# Tuning a helical minibinder against MjaVIP

MjaVIP is a putative type II restriction enzyme from the archaeon Methanocaldococcus jannaschii. The site considered here is formed mostly by helices near its N-terminus, together with a stretch near its C-terminus. All the structures and outcomes below are computed predictions, and none comes from an experiment.

Target sequence: MLHFGGFIMEINHISKILEKEREEYIRNKVEEYLKQGFSKDDAVNKANQSWRTYIGHRIQDVIYNLLKKFLKDSGLKVTTDKALNNRNLPEELDKVKRLIAINYGEYLFLPDADVIVYKVENNDIKIIAIISVKNSFRERRFETTYWKLKLKESPVTSHIKVFLATPDKDNEISYKCPNGKPKKMRIILEYELDGIYFLKEDFEETEKAKHFGKIVEDIIEISKKL

Starting binder, 83 residues in three helices: SEEEEKILELLWKALFLLWEARYLAEKGDYEEAIKKLEEAVKLLEEALKIAKELGNEELIKLVEDLLKRVKYLIEEIKKKLEE

Predicted structure:
């Protein structure tokens, strides 16, 4: 299948870029923490934690900018969890925030939505999709599925598509078990979410598991049915 | 180092252009897709120059492999234009 679905970058290119960036980042951060007086072991642990946050934001920025650029002509708008947490929200973004918030009695929480796609029709806002970005699945591996289930519980949010975007750096959901079956985590995520979009090429494509390059087309198609 | 940070930034910009070109090609906008890939080639050639000045063999190989891939994609899209 080499029709332009074969634009998928080779797994080694993305993985190698991520590896080199991690090496440079960790080296600089360990040096920084040592200067602050941390022990070597603490500096390494802090650097690794810092890296996970950094790489998540970097991938999120790529996804945000790509979606914003290509969805504009389709009448779709894109925002982020960071923008929604600003104190002085424009009225439009305040409405977006309220439309995705989940009620826990006297508290309102935003789902773990790194990127939010919505449209405005006749002064109404309709949330199309949220995208969660995960670099790896070492901790909170099913957090995205939890938020999908919570959004599904209310008729006002049940239409919202929940996507996962991931390089799956450690092959935790892209590779199969030795017996040829998908890993349990892959099965559950693919079943519960509306789509998984891989920033790598070494995985089995399915109706819900696709190369990241397909996310723009899929979002546009979904928005036309709403 | 500052030079290695520059190479990595150029690589990320090239990746963004590659994903952009993929989207354009899937919509059938082949000429614009080629333009984006050609821009990525220029960025990768700049990254390769810096990597060679540093003598960083791992970065040189990474950039060369990615550059080969992007040039391959340009040729594949050009074939589609002729159809």

Each round mutates the baseline, meaning the best design so far. Target residues are always identified as such, and all others belong to the binder.

## Round 1: L15F+R22L

L15F+R22L is a poorer predicted binder than the starting design. In helix 1, L15 originally rests against target I17, and R22 against target G5. The mutant cannot be placed reliably on the target, so contacts cannot explain the loss. Both mutations are dropped.

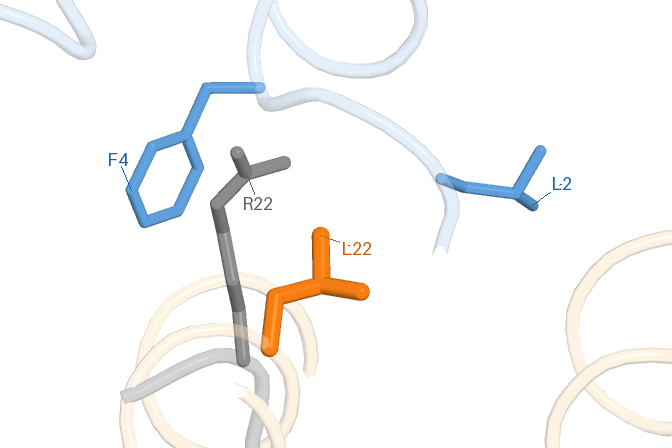
R22L near target L2 and F4, with the old binder overlaid on the new pose, the old side chain gray, the new one orange and target residues blue. Throughout, dashed lines are the polar contacts of just the one model drawn; the text goes by what most predictions agree on, which may be fewer bonds.

## Round 2: E5R+Y72E

E5R+Y72E is predicted to be tolerated, with no clear gain. In helix 1, arginine replaces a like-charge pairing with target E24 by a salt bridge, while position 72 in helix 3 has no lasting contact either way. The better charge match is not enough to displace the baseline.

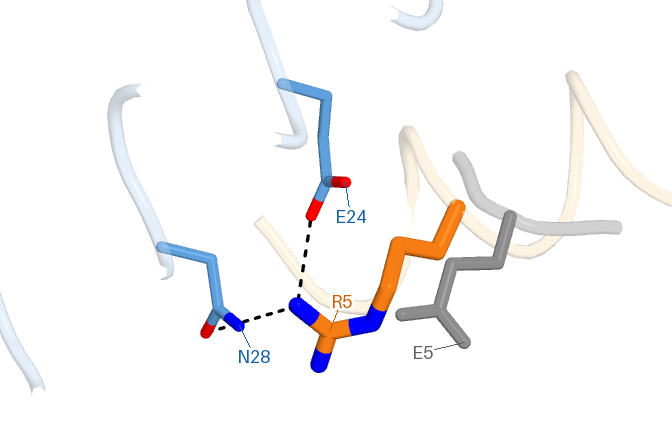
E5R with target E24 and N28.

## Round 3: E5R+Y23F

With E5R+Y23F, predicted affinity rises sharply. R5 now forms a salt bridge with target E21, though it also nears the positive target R58. Farther along helix 1, Y23 touched target F70 and V216, and F23 extends this to target L66, F212, G213 and I215. W12 also gains target I55.

Losing the hydroxyl plausibly lets the ring settle into a hydrophobic pocket. Round 2 points toward Y23F as the main contributor, although it is not tested alone. Both mutations enter the baseline.

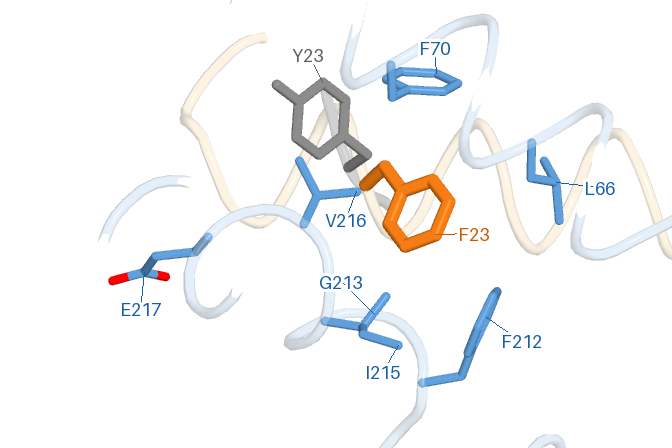
Y23F among target L66, F70, F212, G213, I215 and V216.

## Round 4: D65R

D65R is predicted to destabilize the complex. D65 in helix 3 only grazes target H13, whereas arginine in this model sits near target K16, where repulsion may be costly. The salt bridge from R5 to target E21 also disappears. The baseline keeps D65.

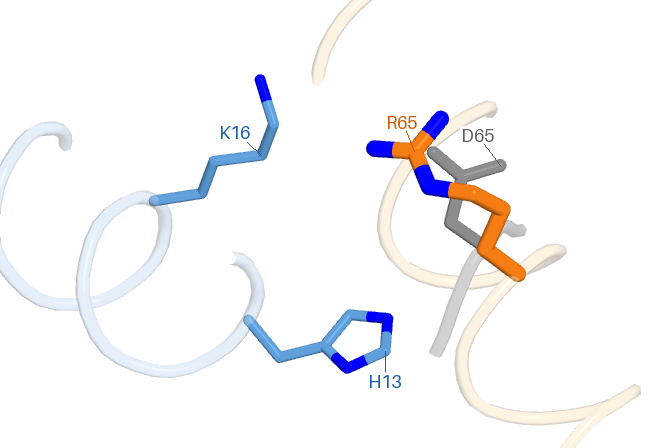
D65R beside target H13 and K16.

## Round 5: K13E+W19F+Y72E

K13E+W19F+Y72E is predicted to be harmless but brings no advantage. In helix 1, F19 keeps tryptophan's contacts with target I14, L66 and L199, and trades target V62 for target F212, suggesting that a smaller aromatic ring can serve here. Neither new glutamate engages the target consistently. The baseline stands.

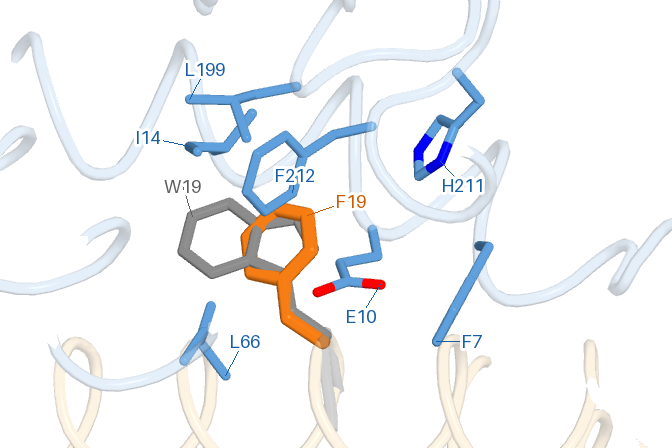
W19F with nearby target residues, including I14, L66, L199 and F212.

## Round 6: R5E+F23Y+Y72E

R5E+F23Y+Y72E is predicted to be severely damaging. Position 5 loses its salt bridge to target E21 and again faces the negative target E24. Tyrosine at 23 retains only target F70 and V216, and E9 loses its salt bridge to target R58. Since Y72E appears in earlier neutral variants, undoing round 3 is the likely cause. Nothing is kept.

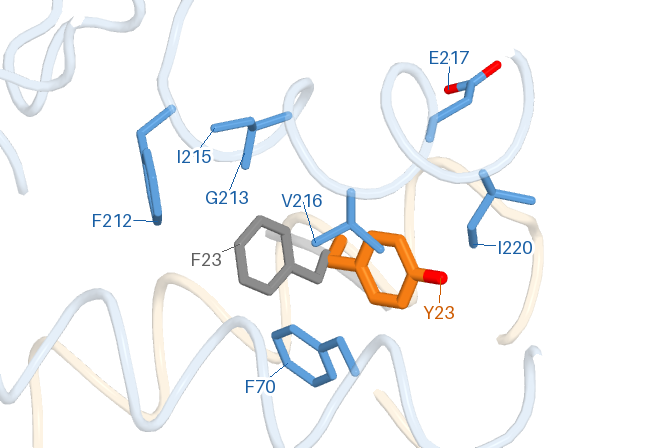
F23Y with nearby target residues, including F70, F212 and V216.

## Round 7: L8Y+L15F

L8Y+L15F is a slightly better predicted binder. In helix 1, Y8 keeps leucine's contacts with target K20 and E21, gives up target E24, and adds a hydrogen bond to the backbone of target K20. F15 holds target I14 and exchanges target I17 for target L18 and V62.

Either the new hydrogen bond or the larger hydrophobic ring could help. Both mutations are carried forward, even though L15F was part of a losing pair in round 1.

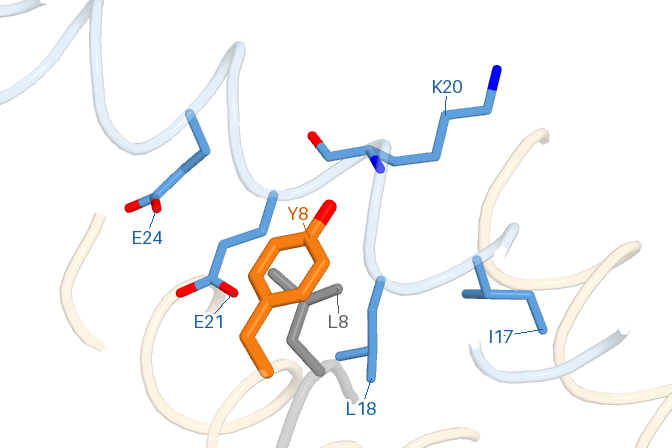
L8Y alongside target I17, L18, K20, E21 and E24.

## Round 8: D65I

D65I leaves predicted affinity about level. In this baseline, D65 makes a hydrogen bond to target H13, and isoleucine substitutes nonpolar contact with the same residue. The exchange appears to be even, and D65 stays.

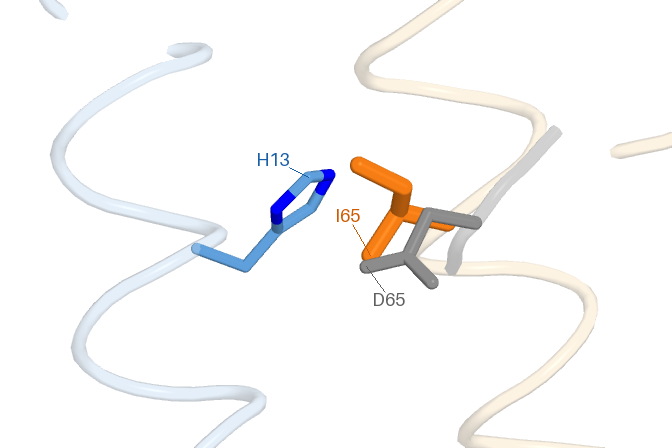
D65I next to target H13.

## Round 9: R22L+Y72K

R22L+Y72K is predicted to be neutral. R22 lies against target F4, F7 and I11. Leucine keeps the phenylalanines but swaps target I11 for target H211 and G213, while position 72 makes no persistent contact. The packing seems rearranged more than improved, and neither mutation is adopted.

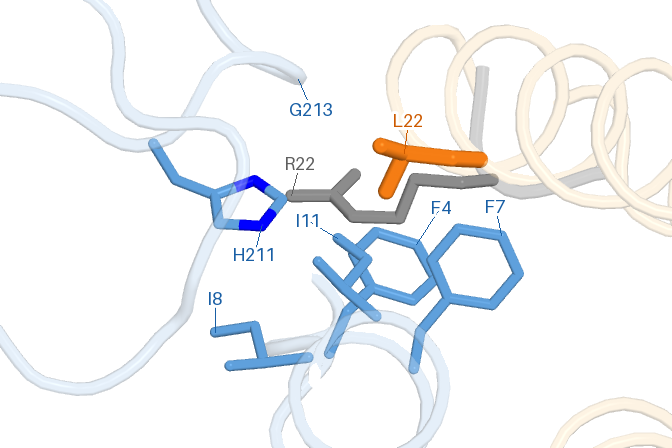
R22L among target F4, F7, I8, I11, H211 and G213.

## Round 10: L43E+Y72K

L43E+Y72K is predicted to be tolerated, without benefit. Neither position 43, in helix 2, nor position 72 holds on to the target before or after mutation, which may be why the new charges matter little here. The baseline is unchanged.

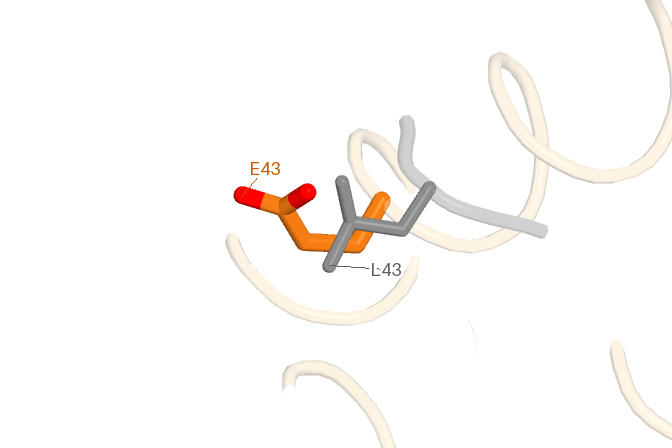
L43E, with no target residue close enough to show.

## Round 11: L43E

L43E alone makes little difference to predicted affinity. The glutamate again stays off the interface. Elsewhere, A25 gains target F4 and K27 loses target F70, among other shifts with no evident net effect. The mutation is set aside.

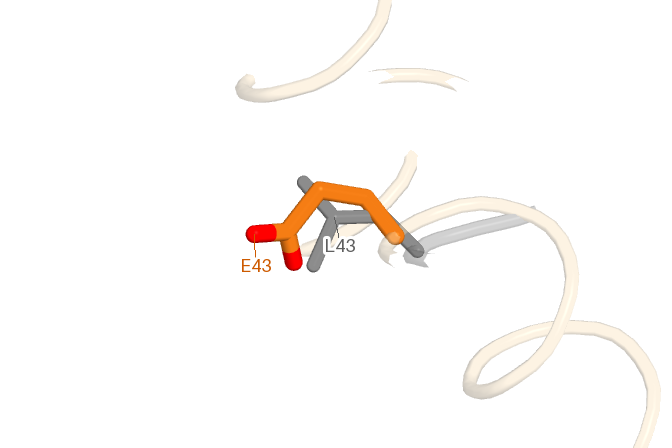
L43E, too far from the target for any of its residues to appear.

## Round 12: R22L+L43E+Y72K

R22L+L43E+Y72K is predicted to stabilize the complex. This time L22 keeps arginine's contacts with target F4, F7 and I11 and adds target I8. Leucine suits that hydrophobic cluster, perhaps enough to offset the lost salt bridge between E26 and target K214.

E43 and K72 still have no regular partner on the target, so the contacts do not explain why the trio helps when the subsets in rounds 9 to 11 do not. The whole combination joins the baseline.

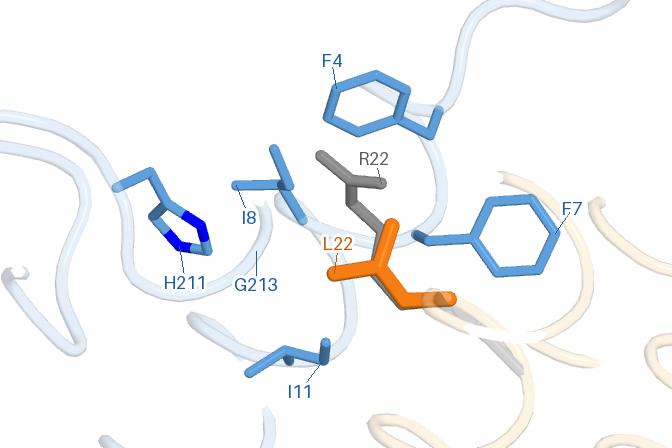
R22L surrounded by target F4, F7, I8, I11, H211 and G213.

## Round 13: E20M+L66F

With E20M+L66F, predicted affinity falls. In helix 1, methionine stays against target K69 and F70 and adds target L66, but cannot preserve glutamate's salt bridge to target K69. In helix 3, the binder's F66 meets target H13, I14 and I17 as leucine did, adding a backbone hydrogen bond to the histidine. The lost charge pair is a plausible cause, though the bulkier ring could contribute. Both are discarded.

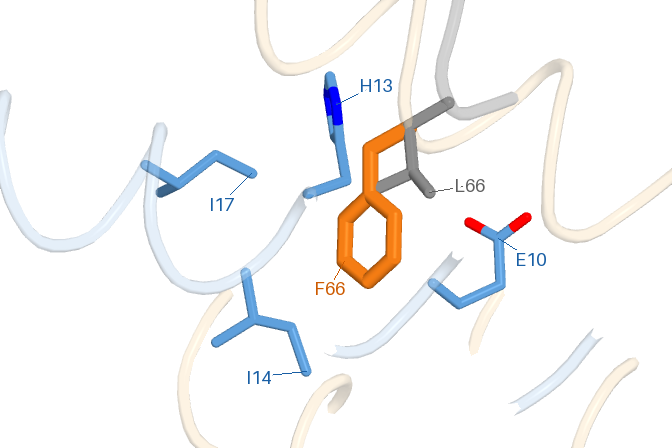
L66F facing target E10, H13, I14 and I17.

## Round 14: I50K+D65R

I50K+D65R is predicted to be harmless, with no improvement. Position 50 in helix 2 stays off the interface, and R65 leans on target H13 in place of aspartate's hydrogen bond. The close approach to target K16 seen in round 4 is absent, which may explain the milder result. The baseline holds.

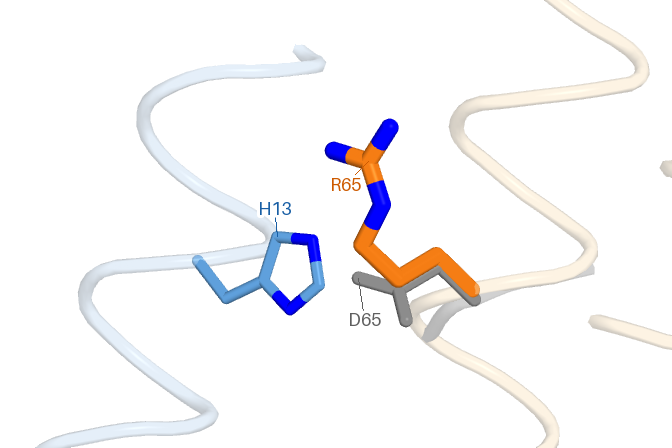
D65R beside target H13.

## Round 15: K27L

K27L is predicted to be harmful. K27 in helix 1 both lies against target F70 and forms a salt bridge with target D73. Leucine preserves only the nonpolar contact, suggesting that the charge matters, although Y8 also loses its hold on target K20. K27 is retained.

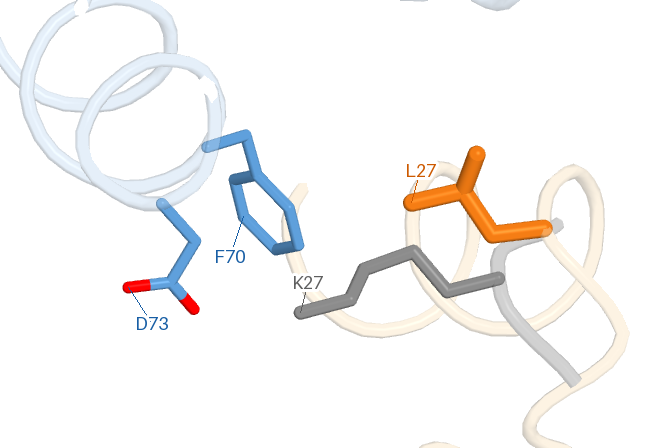
K27L with target F70 and D73.

## The final design: E5R+L8Y+L15F+R22L+Y23F+L43E+Y72K

The round 12 design is the best overall. It is a far better predicted binder than the start, and its interface is modelled with confidence.

Final sequence: SEEERKIYELLWKAFFLLWEALFLAEKGDYEEAIKKLEEAVKELEEALKIAKELGNEELIKLVEDLLKRVKKLIEEIKKKLEE

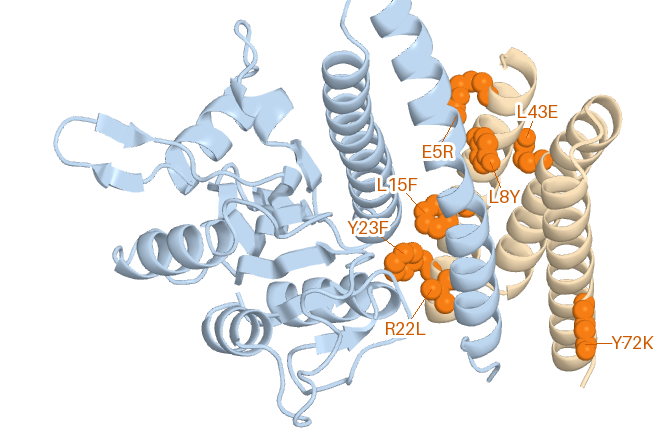
The final complex, with the target pale blue, the binder pale orange and side chains that differ from the start as orange spheres.

## What this target wants from a binder

The predictions favor a large hydrophobic face on helix 1. W12 and F15 cover target L18 and V62, while F16 and an aromatic ring at 19 meet target L66. Phenylalanine at 23 fits between target F70, F212 and V216. Leucine at 22 suits the cluster around target F7, though its predicted benefit appears only with both E43 and K72. Helix 3 adds nonpolar support through L62, L66, L73 and I77.

Around that face, the favored design matches polar partners: R5 with target E21 and E24, Y8 with the backbone of target K20, E9 with target R58, E20 with target K69, and K27 with target D73. Position 65 is more permissive. The predictions argue against restoring glutamate at 5 together with tyrosine at 23, placing a positive charge close to target K16, or trading the salt bridge at 27, and probably the one at 20, for purely hydrophobic contact.